The target was a multidrug resistance transcriptional activator from Enterobacterales, a member of the AraC family. The site in question lay toward its C-terminal end and took in both helices and loops.

Target sequence: MSDKFGEAVINDLKMWIERNLHMKLNINDVAAHSGYSKFYIQRLFRKVTGESIARHIRERKLEHARRDLESSNLSVLEIAHKYGFDTQQLFTRVFKKRFSIPPASYRQCHLKDIL

Starting nanobody sequence: QVQLQESGGGLVQAGGSLRLSCAASGNTDGIYRMGWYRQAPGKERELVASIASGGRTKYADSVKGRFTISRDNAKNTVYLQMNSLKPEDTAVYYCAAVQYIESSSSGNVVNYTVYWGQGTQVTVSS

The two are predicted to dock like this:
């Protein structure tokens, strides 16, 4: 597959992922959408983007969750479910690892000025 | 405790550039935002730029497009690249780090602590 064709495939896949972050997205869902095998699409995605599909999905979910904490009244539990995390505890752990602060505390600190 | 070590200030002609550095040491767990504030004589301290642990940046309107905040791969040092400097940028520049502190006290469970550097003078001559 040429580099230009592979890039187009991955760009379309990233757009589809963005539209579907509210779903539980696993590799089977991604592969089915792409029309390629799980093995091939994962290799192609890493070649084009430099990261795994799973990491990309997690990163995008966490960024949208961060924005929801800033812009909505959704509870932490509701946000965790909105982005397909099995539990609030898992969401909180993953969020804290990425942003160094738990989701509830992030919301409170966002509402106040950083000194 | 967190200690902040600043460097890179000095005297520069208008139009010139400076790069400020701030290294955090000590118990840096939970630092979720670092940044630069400045204070000119007779004025209130103002945010210049900050960068979150996740990489999101914030800039004062007066420095957008001229200043760039960044974080190195070591995660405990932030830089402020200051280009196209103006006399109005003359100020003491303070590094700040905001640390999330978890405690069992209900009144302070979701509190944060702000650490400040000693400040470094930036002077931009006409």
């Amino acid at each position: 597959m040429s580099d230009k064709f592979g890039e187009a495939v991955i760009n379309d896949l990233k757009m589809w992922i963005e539209r579907n972050l509210h779903m539980k997205l696993n590799i089977n869902d991604v592969a089915a959408h792409s029309g390629y095998s799980k093995f091939y699409i994962q290799r192609l995605f890493r070649k084009v983007t430099g990261e795994s599909i799973a990491r990309h999905i997690r990163e995008r979910k966490l960024e949208h969750a961060r924005r929801d904490l800033e812009s909505s009244n959704l509870s932490v539990l509701e946000i965790a479910h909105k982005y397909g995390f099995d539990t609030q505890q898992l969401f909180t752990r993953v969020f804290k690892k990425r942003f160094s602060i738990p989701p509830a505390s992030y919301r409170q600190c966002h509402l106040k000025d950083i000194l | 405790q967190v200690q902040l070590q600043e460097s890179g200030g000095g005297l520069v002609q208008a139009g010139g550039s400076l790069r400020l550095s701030c290294a955090a040491s000590g118990n840096t767990d939970g630092i979720y935002r670092m940044g630069w504030y400045r204070q000119a004589p007779g004025k209130e301290r103002e945010l210049v730029a900050s960068i979150a642990s996740g990489g999101r940046t914030k800039y004062a309107d007066s420095v957008k497009g001229r200043f760039t905040i960044s974080r190195d791969n070591a995660k405990n040092t932030v830089y402020l690249q200051m280009n196209s400097l103006k006399p109005e940028d003359t100020a003491v520049y303070y590094c700040a780090a905001v640390q999330y502190i978890e405690s069992s006290s209900s009144g302070n469970v979701v509190n944060y602590t702000v650490y400040w550097g000693q400040g470094t003078q930036v002077t931009v001559s006409s």

All structures and effects came from prediction, and none was confirmed by experiment. Numbering ran sequentially along each chain rather than by an antibody scheme.

The first mutant was Tyr100→Ala in CDR3. The starting nanobody could not be placed reliably on the target, so its residues had no assignable contacts. Computed binding went down. The mutant could not be placed either, leaving only a suggestion that the large side chain was useful.

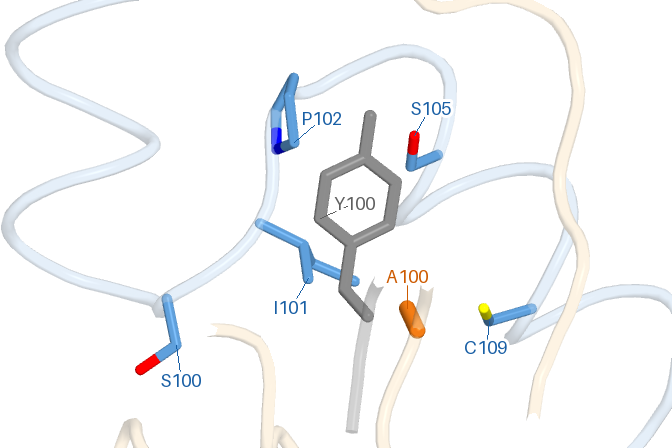
Binder Tyr100→Ala, with the old side chain in gray, the new one in orange, and target residues including Ile101, Pro102 and Ser105 in blue. Only one of the repeated predictions is pictured each time, with dashes for its possible hydrogen bonds; the text goes by what most predictions agree on, which may be fewer bonds.

Gly54→Leu put a branched side chain into CDR2 of the starting design. It was predicted to bind worse, and no trustworthy complex emerged to show why.

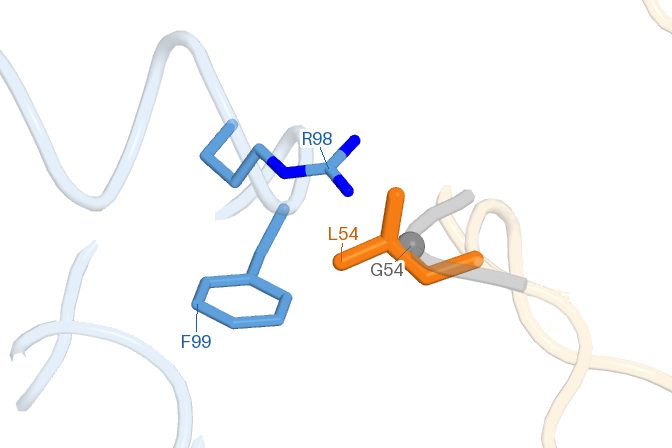
Binder Gly54→Leu beside target Arg98 and Phe99.

Gly30→Asn + Tyr100→Leu altered CDR1 and CDR3 together. Predicted binding was weaker than for the start. The placement remained uncertain, and either substitution could have been responsible.

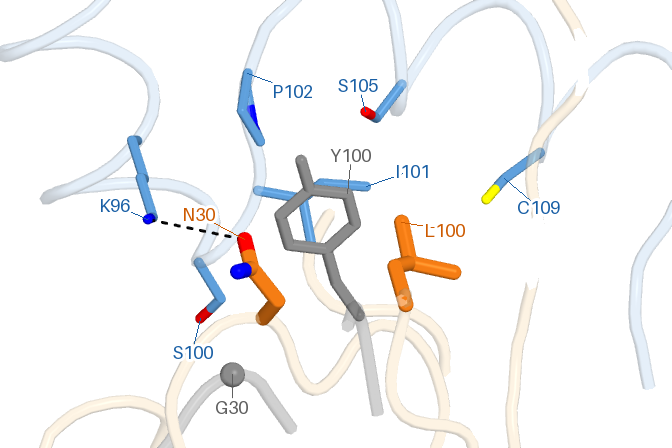
Binder Gly30→Asn + Tyr100→Leu near target Lys96, Ser100, Ile101 and Pro102.

Arg56→Glu + Val98→Ala reversed a charge in CDR2 and trimmed a side chain in CDR3. Computed binding went up, and this mutant replaced the start as the working design. The nanobody now had a defined position, with its Ala98 against Leu115, the target's last residue, while its Glu56 made no consistent contact. Alanine may have made room for the leucine, and losing the arginine may have eased repulsion from a basic target surface, but the two effects were not separated.

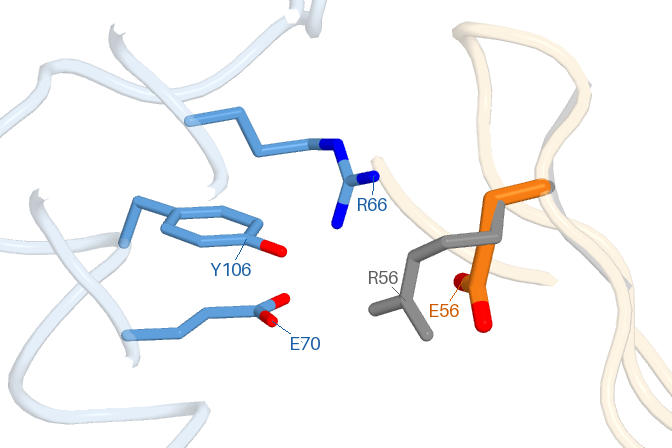
Binder Arg56→Glu with target Arg66, Glu70 and Tyr106.

Next came Ile31→Leu + Ala98→Tyr. The isoleucine had only grazed target Ser100, whereas the alanine lay against target Leu115. By the model, this mutant was less likely to bind, and its position became uncertain. A tyrosine probably crowded the target leucine, although the CDR1 substitution may also have contributed.

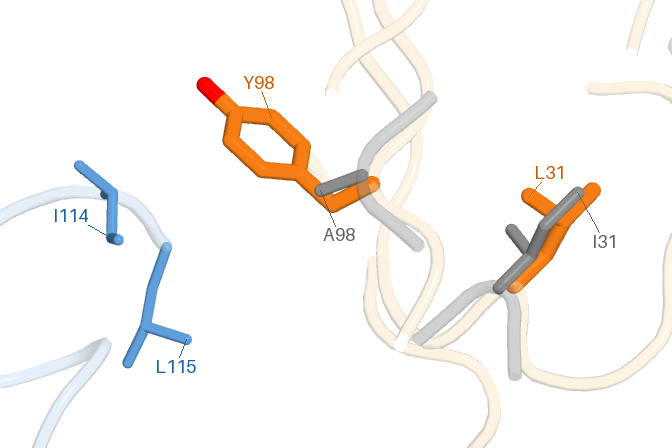
Binder Ile31→Leu + Ala98→Tyr with target Ile114 and Leu115.

In Gly54→Arg + Tyr100→Ile, the glycine had hydrogen-bonded through its backbone to target Arg98, and the tyrosine had covered target Ile101, Pro102 and Ser105. Computed binding fell sharply, and no reliable complex remained. Arginine would bring bulk and positive charge beside a target arginine, while isoleucine lacks the flat face that a ring offers to proline. Either could account for the loss.

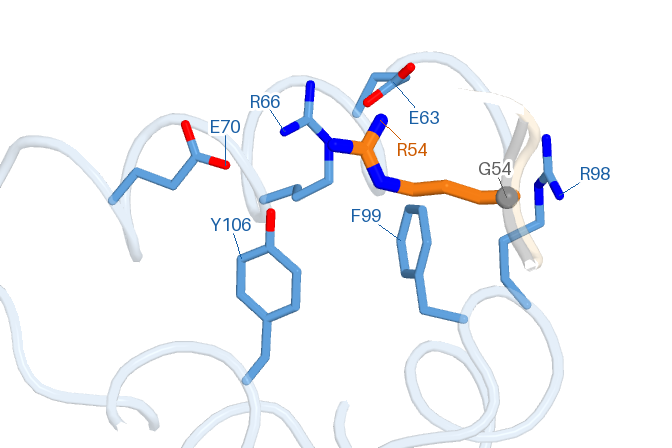
Binder Gly54→Arg, laid onto the earlier design's pose, with target residues including Arg66, Arg98 and Phe99.

Lys58→Tyr replaced a CDR2 residue that formed a salt bridge with target Asp113 and a hydrogen bond to the backbone of target Leu115. The mutant was predicted to bind worse and could not be docked with confidence. The aspartate and the chain terminus make this end of the target acidic, so it probably suited a flexible cation better than a neutral ring.

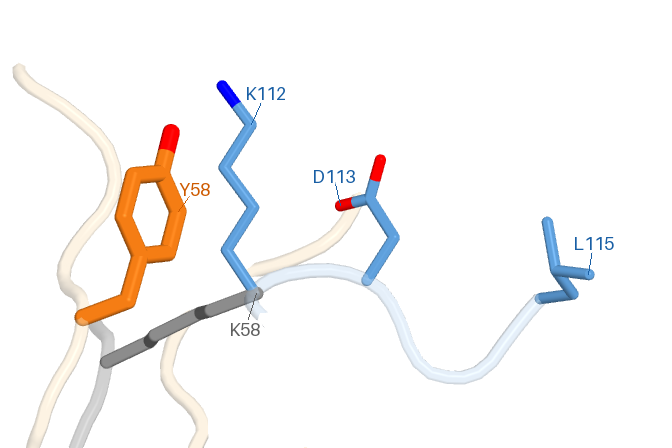
Binder Lys58→Tyr beside target Lys112, Asp113 and Leu115.

Tyr32→Phe removed the hydroxyl from a CDR1 ring that rested on target Ser100, Ile101 and Cys109. Predicted binding was stronger, and the substitution was kept. Phenylalanine retained those partners and, in this prediction, also reached target Ile114. This mostly nonpolar patch likely preferred a ring with no polar group to bury.

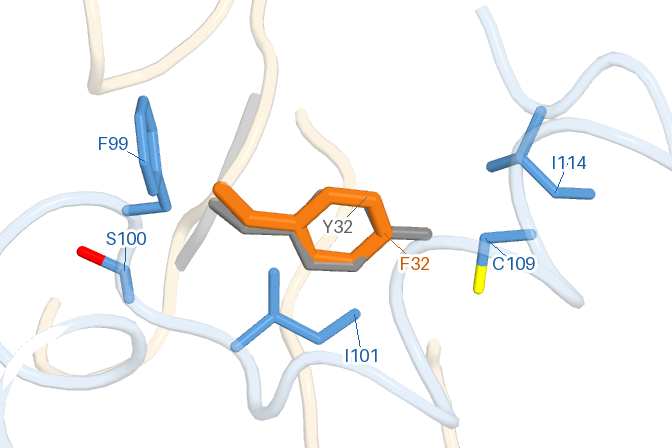
Binder Tyr32→Phe among target Ser100, Ile101, Cys109 and Ile114.

Gly35→Ala added a methyl group at the end of CDR1, where glycine had no persistent target contact. Computed binding rose, and Ala35 joined the working design. It packed against target Leu115, which also gained a contact with binder Val114 and lost its packing against binder Ser50. The methyl seemed to fill a gap and reseat the leucine.

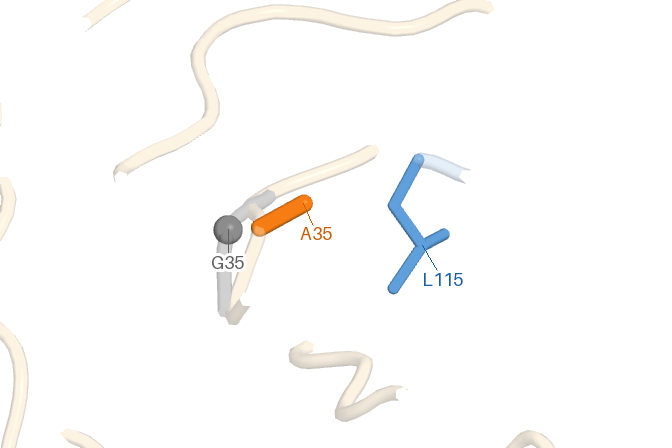
Binder Gly35→Ala next to target Leu115.

Phe32→Pro + Ala98→Val changed both the ring lying on target Ser100, Ile101 and Cys109 and an alanine touching target Leu115. The model made this mutant far less likely to bind, with no dependable placement. Proline removed the aromatic surface and may have bent the loop, while restoring valine may have narrowed the space for the leucine.

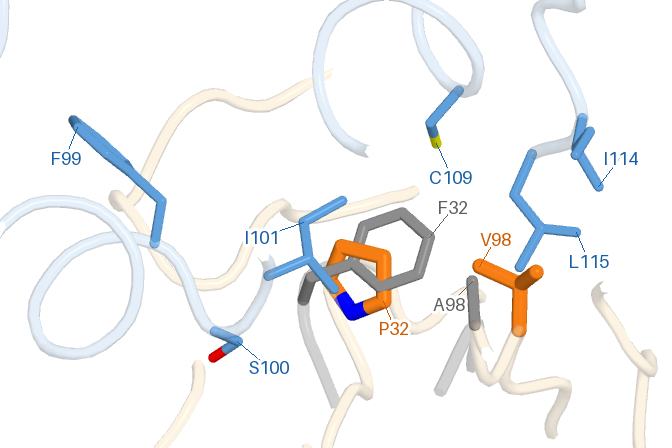
Binder Phe32→Pro + Ala98→Val with target Ser100, Ile101, Cys109 and Leu115.

Ala35→Val + Tyr112→Leu enlarged another neighbour of target Leu115 and replaced a CDR3 ring that lay against target Cys109 and Ile114. Predicted binding was much weaker, and the complex was no longer well defined. Overfilling the leucine's pocket and losing the tyrosine's broad surface were both plausible causes.

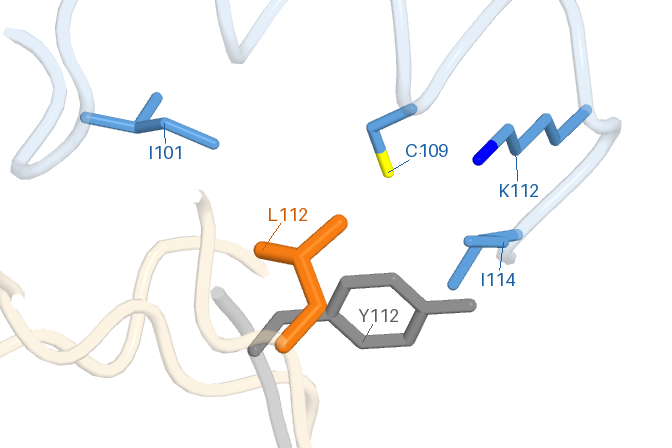
Binder Tyr112→Leu near target Ile101, Cys109 and Ile114.

Phe32→His changed only the ring facing target Ser100, Ile101 and Cys109. Computed binding dropped steeply, and the nanobody lost its settled position. Histidine is aromatic but smaller and more polar. Taken with the advantage of phenylalanine over tyrosine, this suggested that the patch needed hydrophobic surface as well as a flat shape.

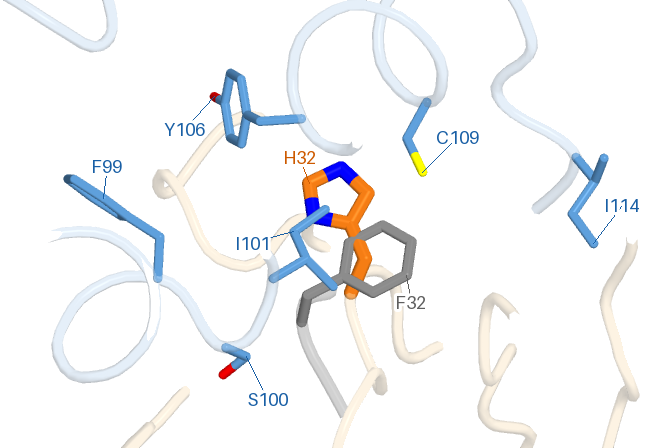
Binder Phe32→His among target Ser100, Ile101, Cys109 and Ile114.

With Gly30→Asp + Tyr100→His, the glycine had just brushed target Ser100, and the tyrosine had spanned target Lys96, Ile101, Pro102 and Ser105. The mutant was predicted to bind far worse and gave no credible complex. The aspartate's share was unknown, but every replacement of binder Tyr100 had accompanied a loss, consistent with a need for its large ring.

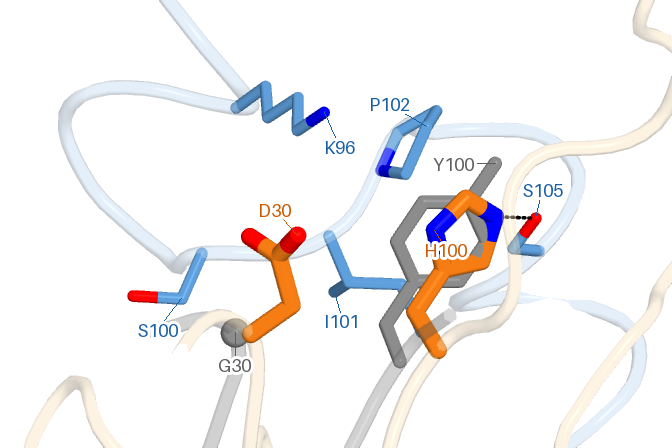
Binder Gly30→Asp + Tyr100→His with target Lys96, Ser100, Pro102 and Ser105.

Gly30→Tyr + Ala52→Gly put a ring where glycine had skimmed target Ser100 and removed a CDR2 methyl that had no regular target partner. Computed binding went up, and both substitutions were carried forward. Binder Tyr30 lay against target Lys96 and Ser100. Meanwhile binder Tyr100 lost contact with that lysine, and the hydrogen bonds from binder Ser53 to target Ser100 and from binder Gly54 to target Arg98 disappeared. The gain could have come from the new ring or from an adjustment of CDR2.

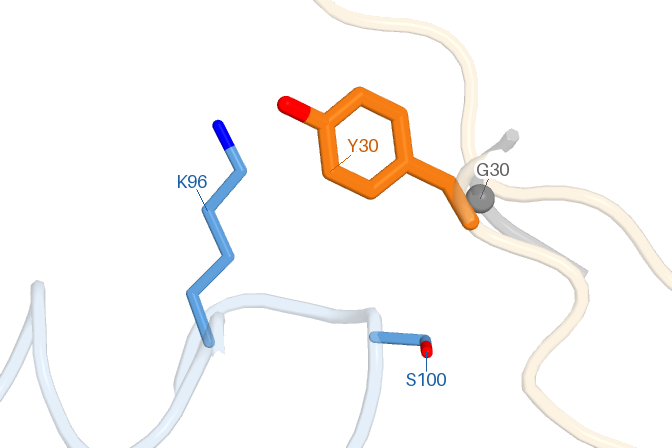
Binder Gly30→Tyr beside target Lys96 and Ser100.

Tyr30→Gly took that ring back off target Lys96 and Ser100 while leaving binder Gly52 in place. Predicted binding was essentially unchanged, and the working design kept its tyrosine. The restored glycine made only glancing contact with target Ser100, and binder Tyr100 returned to target Lys96. The ring thus appeared dispensable, pointing to Ala52→Gly as the likelier source of the preceding gain. Direct contacts did not explain that, though added backbone freedom might.

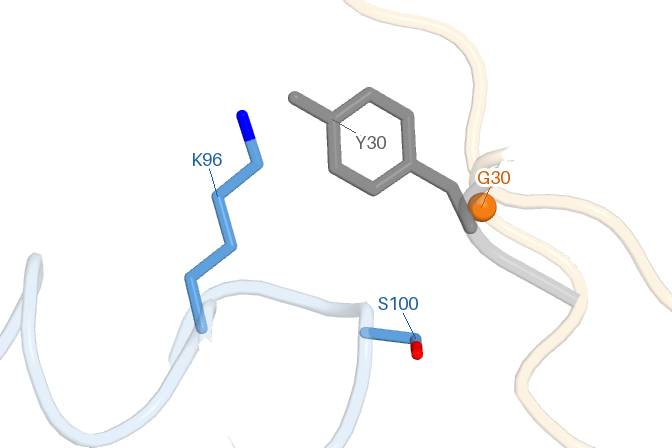
Binder Tyr30→Gly beside target Lys96 and Ser100.

The best design overall carried Gly30→Tyr + Tyr32→Phe + Gly35→Ala + Ala52→Gly + Arg56→Glu + Val98→Ala. It was predicted to bind far better than the start, with a confidently modelled interface.

Final sequence: QVQLQESGGGLVQAGGSLRLSCAASGNTDYIFRMAWYRQAPGKERELVASIGSGGETKYADSVKGRFTISRDNAKNTVYLQMNSLKPEDTAVYYCAAAQYIESSSSGNVVNYTVYWGQGTQVTVSS

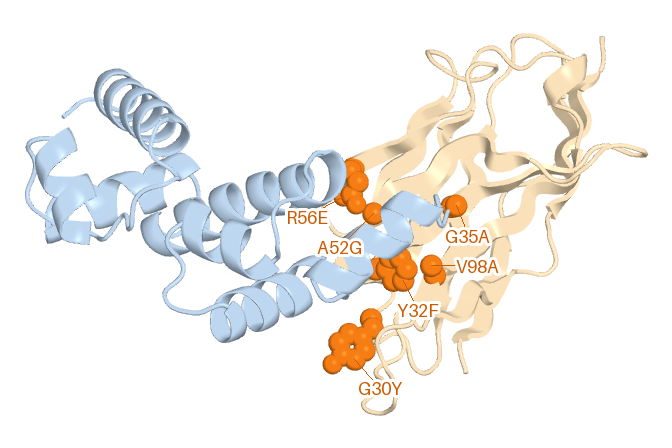
The whole final complex, with the target in pale blue, the binder in pale orange and the side chains that differ from the start as orange spheres.

Taken together, the predictions favored a binder that enclosed the target's terminal Leu115. Binder Arg33, Ala35, Tyr37, Ala96 and Ala98 surrounded its side chain, with alanine the best residue tried at positions 35 and 98. Binder Arg33, Ser50 and Lys58 hydrogen-bonded to its backbone, and the lysine's positive charge also paired with target Asp113.

Beside that pocket, the model favored large rings on the binder: a nonpolar Phe32 on target Ile101 and Cys109, Tyr100 across target Ile101, Pro102 and Ser105, and, less certainly, Tyr112 on target Ile114. In CDR2 it preferred glycine at 52 and 54, flanking the Ser53 that hydrogen-bonded to target Arg98 and Phe99. Acidic side chains met basic ones, with binder Glu102 bridging to target Lys96 and binder Glu56 resting on target Arg66, though neither was tested alone. Binder position 30 accepted glycine or tyrosine. The predictions argued against a polar ring at 32, replacing Tyr100 or Lys58, adding bulk at 54 and, on the evidence of paired substitutions, anything larger than alanine at 35 or 98.